Interviewer: The target is an archaeal RNA 2',3'-cyclic phosphodiesterase: MRCFIAIDVSNFFVEALDELSKIQGLKLVSPENLHITLKFLGEVEESKVEKIYESMRQALEKFDSFSISFRGMGVFPSLRYIRVIWVGVERNRERIIEMQKALERELEKLNFKREKKFSPHLTLARVKFLREKQKILKLISKFENVEFGELRVEKVRLKKSRLTPQGPIYTTVREICLQ

The starting binder is a nanobody: QVQLVESGGGPVEAGGSLRLSCAASGRTDSIKFMAWFRQAPGKEREFLSVLVLRSGISSIADSVKGRFTMSRDPAKITVYLQMNGLKPEDTAVYYCAASNGRIFSEQNPKKSVDDWGQGTQVTVSS

A model of the two together, with the target as the first chain:
């Protein structure tokens, strides 16, 4: 099963979703699927799930719950080559990075490779085809310094992904509740 | 001021269906999103669903996913909550809400919402 470790995001980004929905060639992330990915695990045998869960427990035992803020809109990999449109994390961004590093140290023991680069972000849309680039650039500029609100990070979840014609379905396999 | 009027509540047998409506009136041109909540006796208001009024993009809470669906009438400022497979646990007062806000936070719904309706009672008998 295809798995990843994430913080689920319950915020509903009204204005950003409305503006993005007007742009051709975007596949919007369904609001119920919004998350900050901490680690992609790829294809995982069900027999490994308990070991992954124990790694998560060990990595996260020192972390209390905390609040983050969402600020600004950007793209990956670059403004020249737009594949992903995201909202950034500002407050306690470093705490998410520490959490991700702790997860990687434990998961490396299970032969999961470290990411070369990790940047906390919330993907709102993926680009299927890039026909209206100037509209995207205008939205990036419009939302560059906009504060989208806050989220209390209370849980870190092991998720599995199943693709359907209507898009991915994410299911929580395990979760760690932060204190 | 925005006025919100819920309708379509009432008694229903377990396994049955109801469709709630919420009509907005007054200064409705500023409304960016509408939402459904419910409040069972002795409990806090529970978020159910939220919808971007202009685009129809919506989200539904996990607790009712697969059974409840939110929709809108694009010709009016009216939203609906279709409730299928009703259970006695669904007994509550159901509230419509509206806001001109940029974002809705399920963790802090009062801060996200500007206007509330008076509510409509749904009673599911076993």
């Amino acid at each position: 099963m295809r798995c990843f470790i994430a913080i689920d995001v319950s915020n509903f980004f009204v204005e950003a979703l409305d503006e993005l929905s007007k742009i051709q060639g975007l596949k919007l992330v369904s609001p119920e699927n919004l998350h900050i990915t901490l680690k992609f695990l790829g294809e995982v045998e069900e027999s490994k799930v308990e070991k992954i869960y124990e790694s998560m427990r060990q990595a996260l035992e020192k972390f209390d719950s905390f609040s983050i803020s969402f600020r600004g809109m950007g793209v990956f990999p670059s403004l020249r080559y737009i594949r992903v449109i995201w909202v950034g994390v500002e407050r306690n961004r470093e705490r998410i990075i520490e959490m991700q590093k702790a997860l990687e140290r434990e998961l490396e023991k299970l032969n999961f490779k470290r990411e070369k680069k990790f940047s906390p972000h919330l993907t709102l849309a993926r680009v299927k085809f890039l026909r209206e680039k100037q509209k995207i650039l205008k939205l990036i500029s419009k939302f560059e310094n906009v504060e989208f609100g806050e989220l209390r990070v209370e849980k870190v979840r092991l998720k599995k992904s199943r693709l359907t014609p209507q898009g991915p379905i994410y299911t929580t396999v395990r979760e760690i509740c932060l204190q | 001021q925005v006025q919100l009027v819920e309708s379509g509540g009432g008694p229903v047998e377990a396994g049955g269906s109801l469709r709630l409506s919420c009509a907005a009136s007054g200064r409705t041109d500023s409304i960016k999103f509408m939402a459904w909540f419910r409040q069972a006796p002795g409990k806090e208001r529970e978020f159910l669903s939220v919808l971007v009024l202009r685009s129809g993009i919506s989200s539904i809470a996990d607790s009712v996913k697969g059974r409840f669906t939110m929709s809108r009438d694009p010709a009016k400022i009216t939203v609906y909550l279709q409730m299928n497979g009703l259970k006695p646990e669904d007994t509550a007062v159901y509230y419509c809400a509206a806001s001109n806000g940029r974002i809705f936070s399920e963790q802090n719904p009062k801060k996200s919402v500007d206007d509330w309706g008076q509510g409509t009672q749904v009673t599911v008998s076993s």

Where do they meet?

Designer: Mainly along a target strand and helix running from Ser10 to Lys22, and a neighbouring stretch from Val146 to Arg152. The nanobody's CDR2 loop covers target Phe12 and the helix, while CDR3 makes backbone hydrogen bonds with target Phe12, Val14 and Glu15. Numbering is sequential along each chain, with no antibody scheme. All structures and outcomes here are computed, not measured.

Interviewer: Each round modifies the incumbent, the best design so far. Is F33I/E106S likely to gain or lose affinity?

Designer: Phe33 in CDR1 rests against target Val14, and Glu106 in CDR3 against target Ser10. The variant is likely to lose affinity. Ile33 keeps its contact, but Ser106 hardly reaches Ser10, and binder Gln107 stops packing against target Arg152. Shortening residue 106 may loosen this end of CDR3, though neither replacement is isolated.

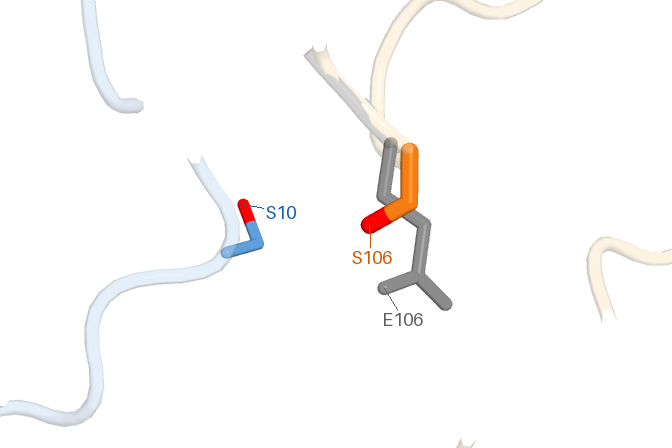
E106S beside target Ser10, with the old side chain gray, the new one orange and the target blue. In every panel, a dashed line is a polar contact in that particular model; the text follows the consensus of the predictions, so the two can differ.

Interviewer: How would S58R/F104L change engagement?

Designer: Ser58 in CDR2 only grazes the target, whereas Phe104 in CDR3 holds target Phe12 through packing and a backbone hydrogen bond. Predicted engagement weakens greatly. Arg58 stays peripheral, Leu104 loses both interactions, and the pose shifts, taking binder Val50 and Val52 off Phe12. Removing an aromatic anchor seems the likelier cause.

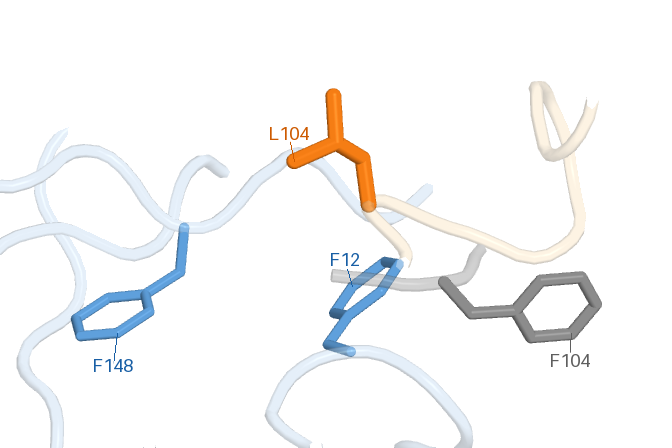
F104L with target Phe12 and Phe148.

Interviewer: Is binding worse or better with S55T/R102K/E106I?

Designer: Ser55 in CDR2 brushes target Asp18 and Ser21, and Glu106 meets target Ser10. Arg102 in CDR3 bonds to the backbone of target Val14 and Glu15, forms a salt bridge with Glu15, and lies against Val146 and Phe148. Predicted binding is far worse. No reliable pose emerges, so there are no contacts to explain why.

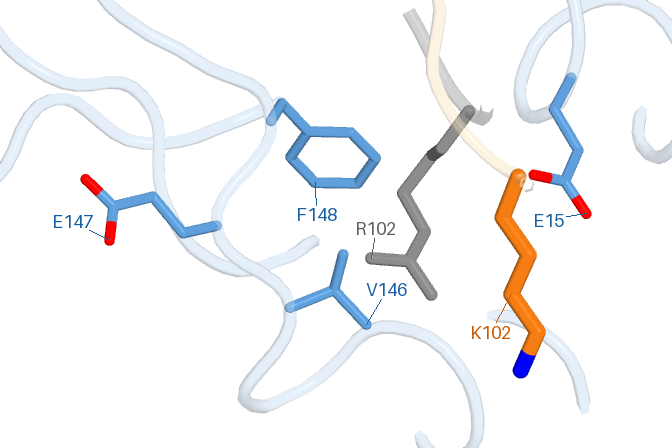
R102K with target Glu15, Val146, Glu147 and Phe148.

Interviewer: Predict what I103S/N108R does to complex formation.

Designer: Both sit in CDR3, where Ile103 nestles among target Asn11, Phe13 and Phe148, and Asn108 has no lasting contact. Complex formation is predicted to be favoured, and this becomes the incumbent. Ser103 trades that packing for a hydrogen bond to the Phe148 backbone. A small polar group may suit this spot, although Arg108, which also lacks a steady partner, could contribute indirectly.

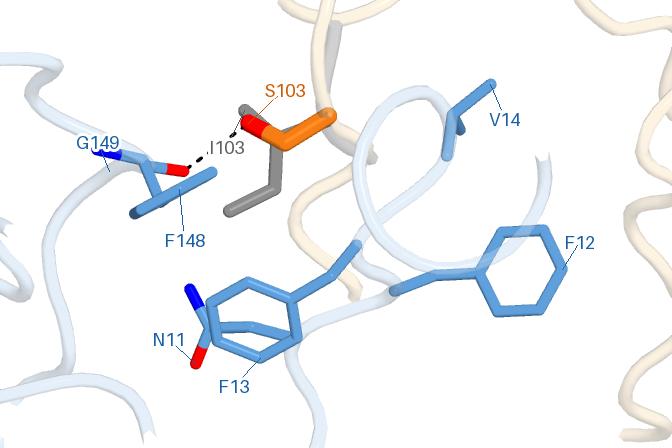
I103S with target Asn11, Phe13, Phe148 and their neighbours.

Interviewer: Is V50L/R102L/S103R likely to gain or lose affinity?

Designer: Val50 in CDR2 touches target Phe12, Arg102 pairs with target Glu15, and Ser103 has its new hydrogen bond. A large loss is likely. Leu50 still meets Phe12. Leu102 keeps the backbone bonds but gives up the salt bridge and target Val146, while Arg103 leans on target Phe148 and bonds to the Glu147 backbone. Lost charge pairing and added bulk could both matter.

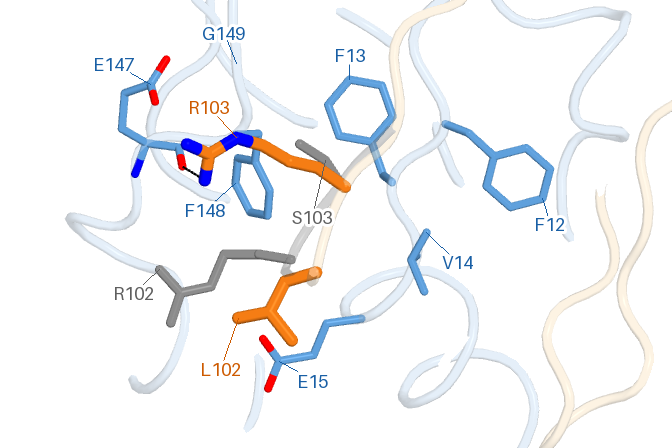
R102L/S103R with target Phe12 through Glu15 and Glu147 through Gly149.

Interviewer: How would R102K/E106H/Q107W affect engagement?

Designer: Arg102 holds target Glu15, Glu106 touches target Ser10, and Gln107 bonds to the backbone of target Arg152. Engagement is expected to weaken sharply. In a shifted pose, Lys102 has no stable contact, His106 meets target Phe12, and Trp107 lies across target Glu147, Gly149 and Glu150. Positive charge alone may be insufficient at 102, or the bulky tryptophan may displace the loop.

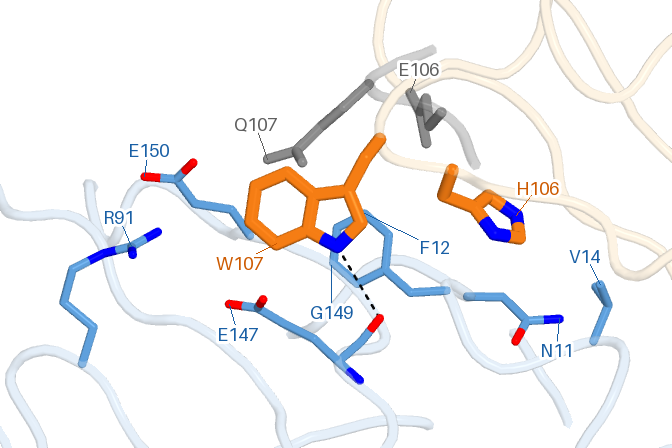
Q107W/E106H near target Phe12, Glu147, Gly149 and Glu150, with the old binder laid onto the new pose.

Interviewer: Is binding worse or better with G101A?

Designer: Gly101 in CDR3 just skims target Val14. Predicted binding is better, and the replacement joins the incumbent. Ala101 touches Val14 just as lightly, so direct contact doesn't explain the gain. Alanine restricts the backbone more than glycine and may steady the loop. Binder Arg54 also stops packing against the like-charged target Lys22.

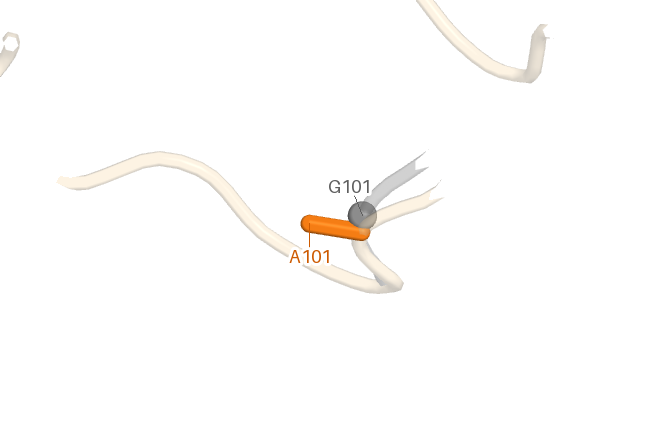
G101A, with no target residue close enough to be drawn.

Interviewer: What is the prediction for complex formation with F33L/R102L?

Designer: Phe33 contacts target Val14, while Arg102 engages target Glu15 and Val146. Complex formation is predicted to be strongly disfavoured. Leu33 retains Val14, but Leu102 loses Val146 and the salt bridge. Binder Lys32 pairs with Glu15 instead, apparently without making up for these replacements.

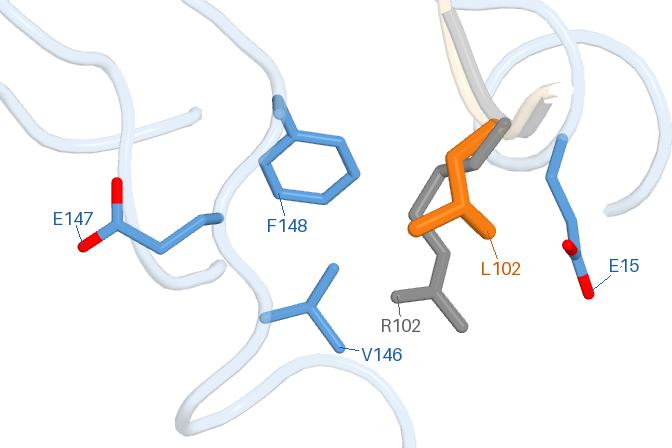
R102L with target Glu15, Val146, Glu147 and Phe148.

Interviewer: Would S103R by itself gain or lose affinity?

Designer: Ser103 bonds to the backbone of target Phe148. The variant is likely to lose a great deal. Arg103 forms a salt bridge with target Glu15, but the pose moves, separating binder Val52 and Ile57 from target Phe12. Arginine probably fits poorly in serine's place, and a new salt bridge need not repay the disruption.

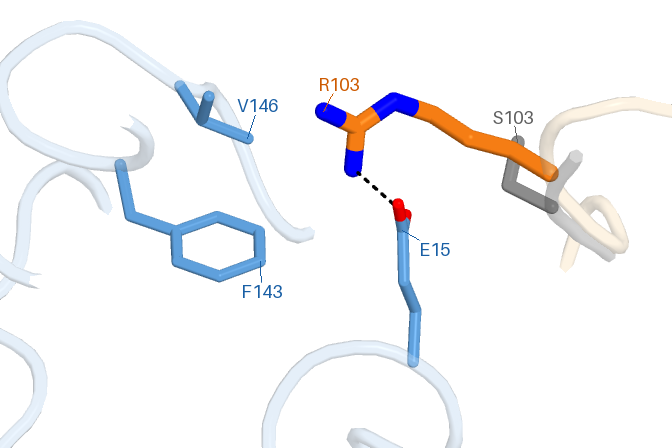
S103R near target Glu15, Phe143 and Val146, with the old binder laid onto the new pose.

Interviewer: How would F33A/S59G/E106Y change engagement?

Designer: Phe33 sits against target Val14, Ser59 in CDR2 against target Phe12 and Pro31, and Glu106 against target Ser10. Modelled engagement strengthens, giving a new incumbent. Ala33 still reaches Val14, while Gly59 makes little contact. Tyr106 packs against Ser10 and Phe12 and adds a backbone hydrogen bond with Ser10, and binder Arg102 regains target Phe148. The tyrosine ring may cover Phe12 where serine withdraws, but the credit belongs to the set.

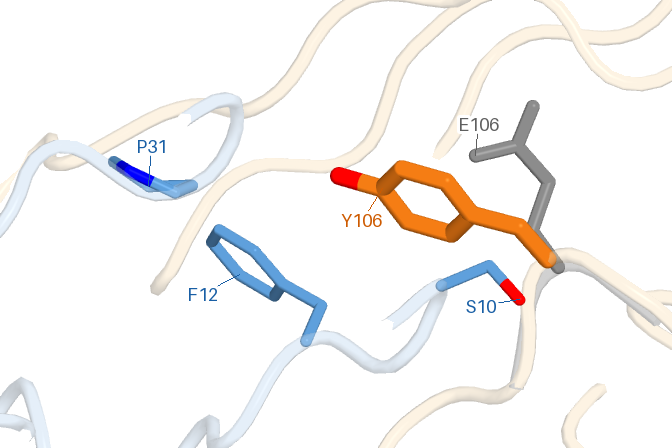
E106Y with target Ser10, Phe12 and Pro31.

Interviewer: Is binding worse or better with V50L alone?

Designer: Val50 is part of the cluster around target Phe12. Predicted binding is worse. Leu50 still touches the ring, but binder Ile57 no longer does. The longer side chain may crowd an already well-fitted patch.

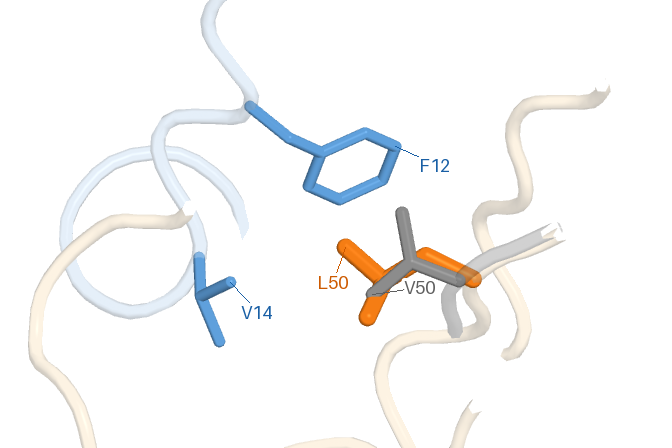
V50L with target Phe12 and Val14.

Interviewer: Predict the effect of R102L/S103R/K110E on complex formation.

Designer: Arg102 spans target Glu15, Val146 and Phe148, Ser103 bonds to Phe148, and Lys110 in CDR3 has no steady partner. The complex is predicted to be much less favoured. The binder repositions, with Leu102 against target Val14, Glu15 and Asp18, Arg103 scarcely engaged, and Glu110 still free. Binder Val52 and Ile57 leave target Phe12, suggesting that disturbing CDR3 also unsettles CDR2.

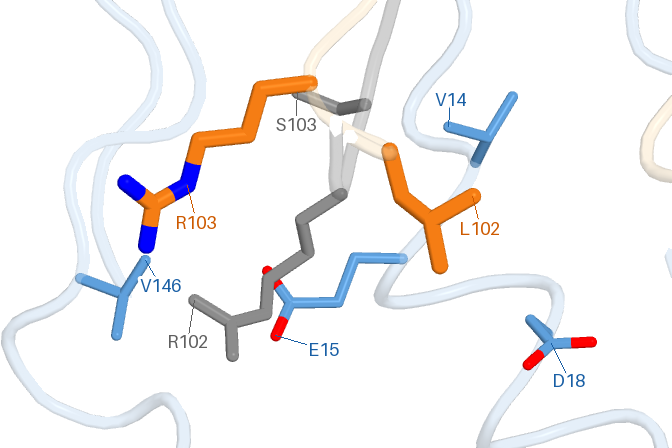
R102L/S103R near target Val14, Glu15, Asp18 and Val146, with the old binder laid onto the new pose.

Interviewer: On the present incumbent, is S103R likely to gain or lose affinity?

Designer: Ser103 still has its hydrogen bond to target Phe148. A large loss is likely. This time the binder has no dependable placement, so new contacts can't be read, though the outcome fits the idea of limited room at 103.

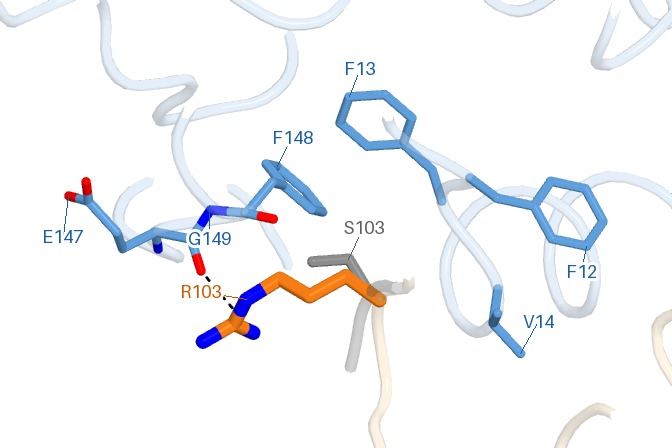
S103R with target Phe12 through Val14 and Glu147 through Gly149.

Interviewer: How would V50F/R102Y/Y106L alter engagement?

Designer: Val50 and Tyr106 both touch target Phe12, and Arg102 pairs with target Glu15. Predicted engagement is far weaker. Phe50 reaches target Phe12 and Pro31, and Leu106 keeps the tyrosine's contacts. Tyr102 preserves the backbone bonds and meets target Phe143, but cannot form a salt bridge. Binder Val52 and Ile57 lose Phe12, so crowding at 50 may compound the missing charge.

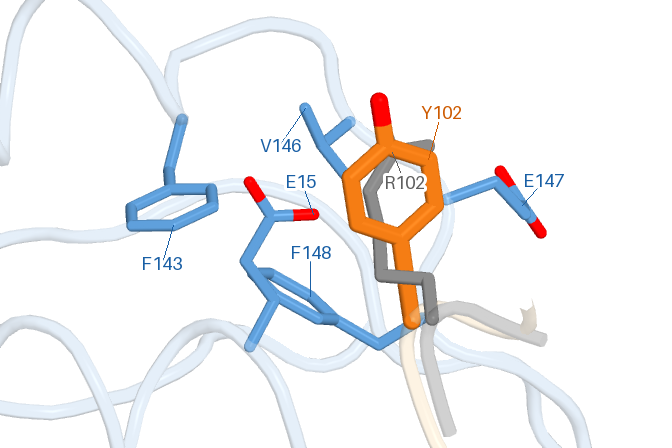
R102Y with target Glu15, Phe143, Val146 and Phe148.

Interviewer: Is binding worse or better with S58A?

Designer: Ser58 has only glancing contact with target Phe12 and Pro31. Neither: predicted binding is about the same, and the incumbent stays. Ala58 is equally peripheral, which suggests the hydroxyl contributes little.

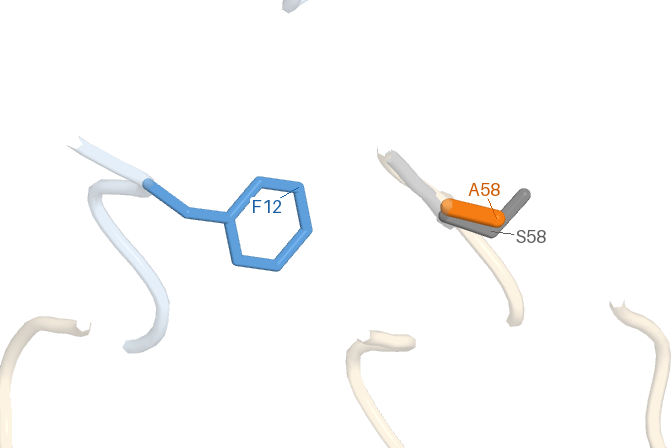
S58A with target Phe12.

Interviewer: What would V50L/S103R do to complex formation?

Designer: Val50 rests on target Phe12, and Ser103 bonds to target Phe148. Complex formation is predicted to be heavily disfavoured. Leu50 keeps Phe12, while Arg103 presses against Phe148 without the hydrogen bond. Binder Ala33, Ile57 and Arg102 each lose some packing, as though the larger side chains push other residues out of place.

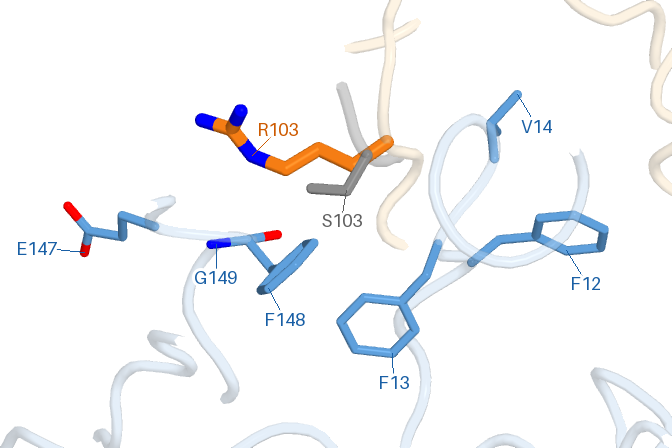
S103R with target Phe13, Phe148 and their neighbours.

Interviewer: Is V50L/R102L likely to gain or lose affinity?

Designer: Val50 meets target Phe12, and Arg102 reaches target Glu15, Val146 and Phe148. It is likely to lose affinity. Leu50 stays on Phe12, and Leu102 keeps the backbone bonds and Glu15 packing but loses the salt bridge, Val146 and Phe148. Since V50L is unfavourable alone, the share due to R102L is unclear.

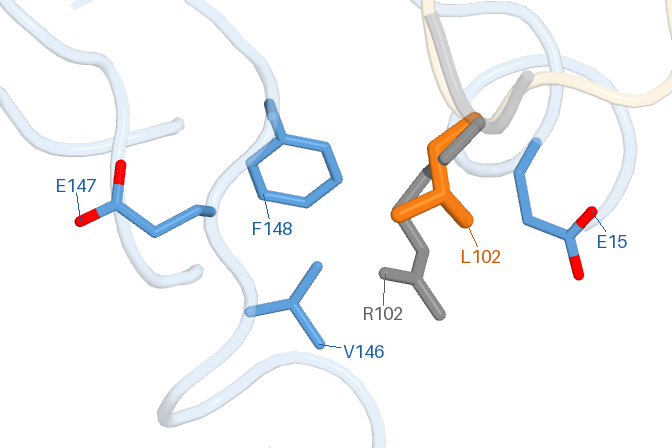
R102L beside target Glu15 and Val146 through Phe148.

Interviewer: Which design comes out best overall?

Designer: The one carrying F33A/S59G/G101A/I103S/E106Y/N108R. Its predicted binding is far better than the start's, and its interface is modelled with confidence.

Its sequence is: QVQLVESGGGPVEAGGSLRLSCAASGRTDSIKAMAWFRQAPGKEREFLSVLVLRSGISGIADSVKGRFTMSRDPAKITVYLQMNGLKPEDTAVYYCAASNARSFSYQRPKKSVDDWGQGTQVTVSS

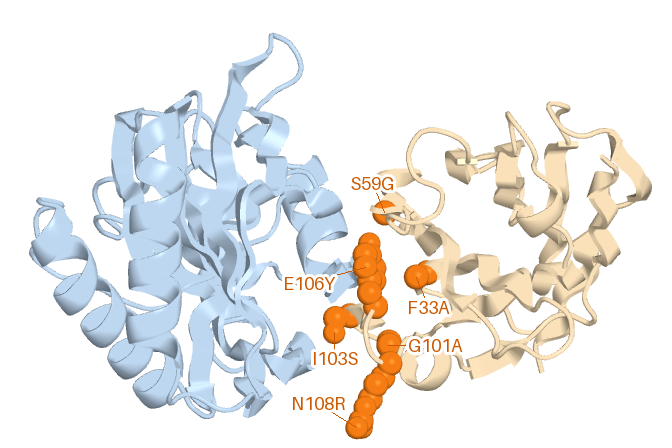
The whole final complex, with the target pale blue, the binder pale orange and side chains that differ from the start as orange spheres.

Interviewer: So what does this target want from a binder?

Designer: The predictions favour a snug hydrophobic cluster around target Phe12, with binder Val50, Val52 and Ile57 joined by aromatic rings at 104 and 106. CDR3 lays its backbone along target Ser10, Phe12, Val14 and Glu15, while a small serine at 103 and glutamine at 107 bond to the backbones of target Phe148 and Arg152.

Binder Arg54 and Arg102 complement the acidic target residues Asp18 and Glu15. Every variant lacking Arg102 fares worse, although each carries other replacements too. Alanine is favoured over glycine at 101, suffices at 33 in the company of Gly59 and Tyr106, and makes little difference at 58.

The predictions argue most directly against enlarging residue 50 or placing arginine at 103, and more tentatively against giving up Arg102 or Phe104. They favour keeping the cluster around target Phe12 intact over gaining new contacts at its expense.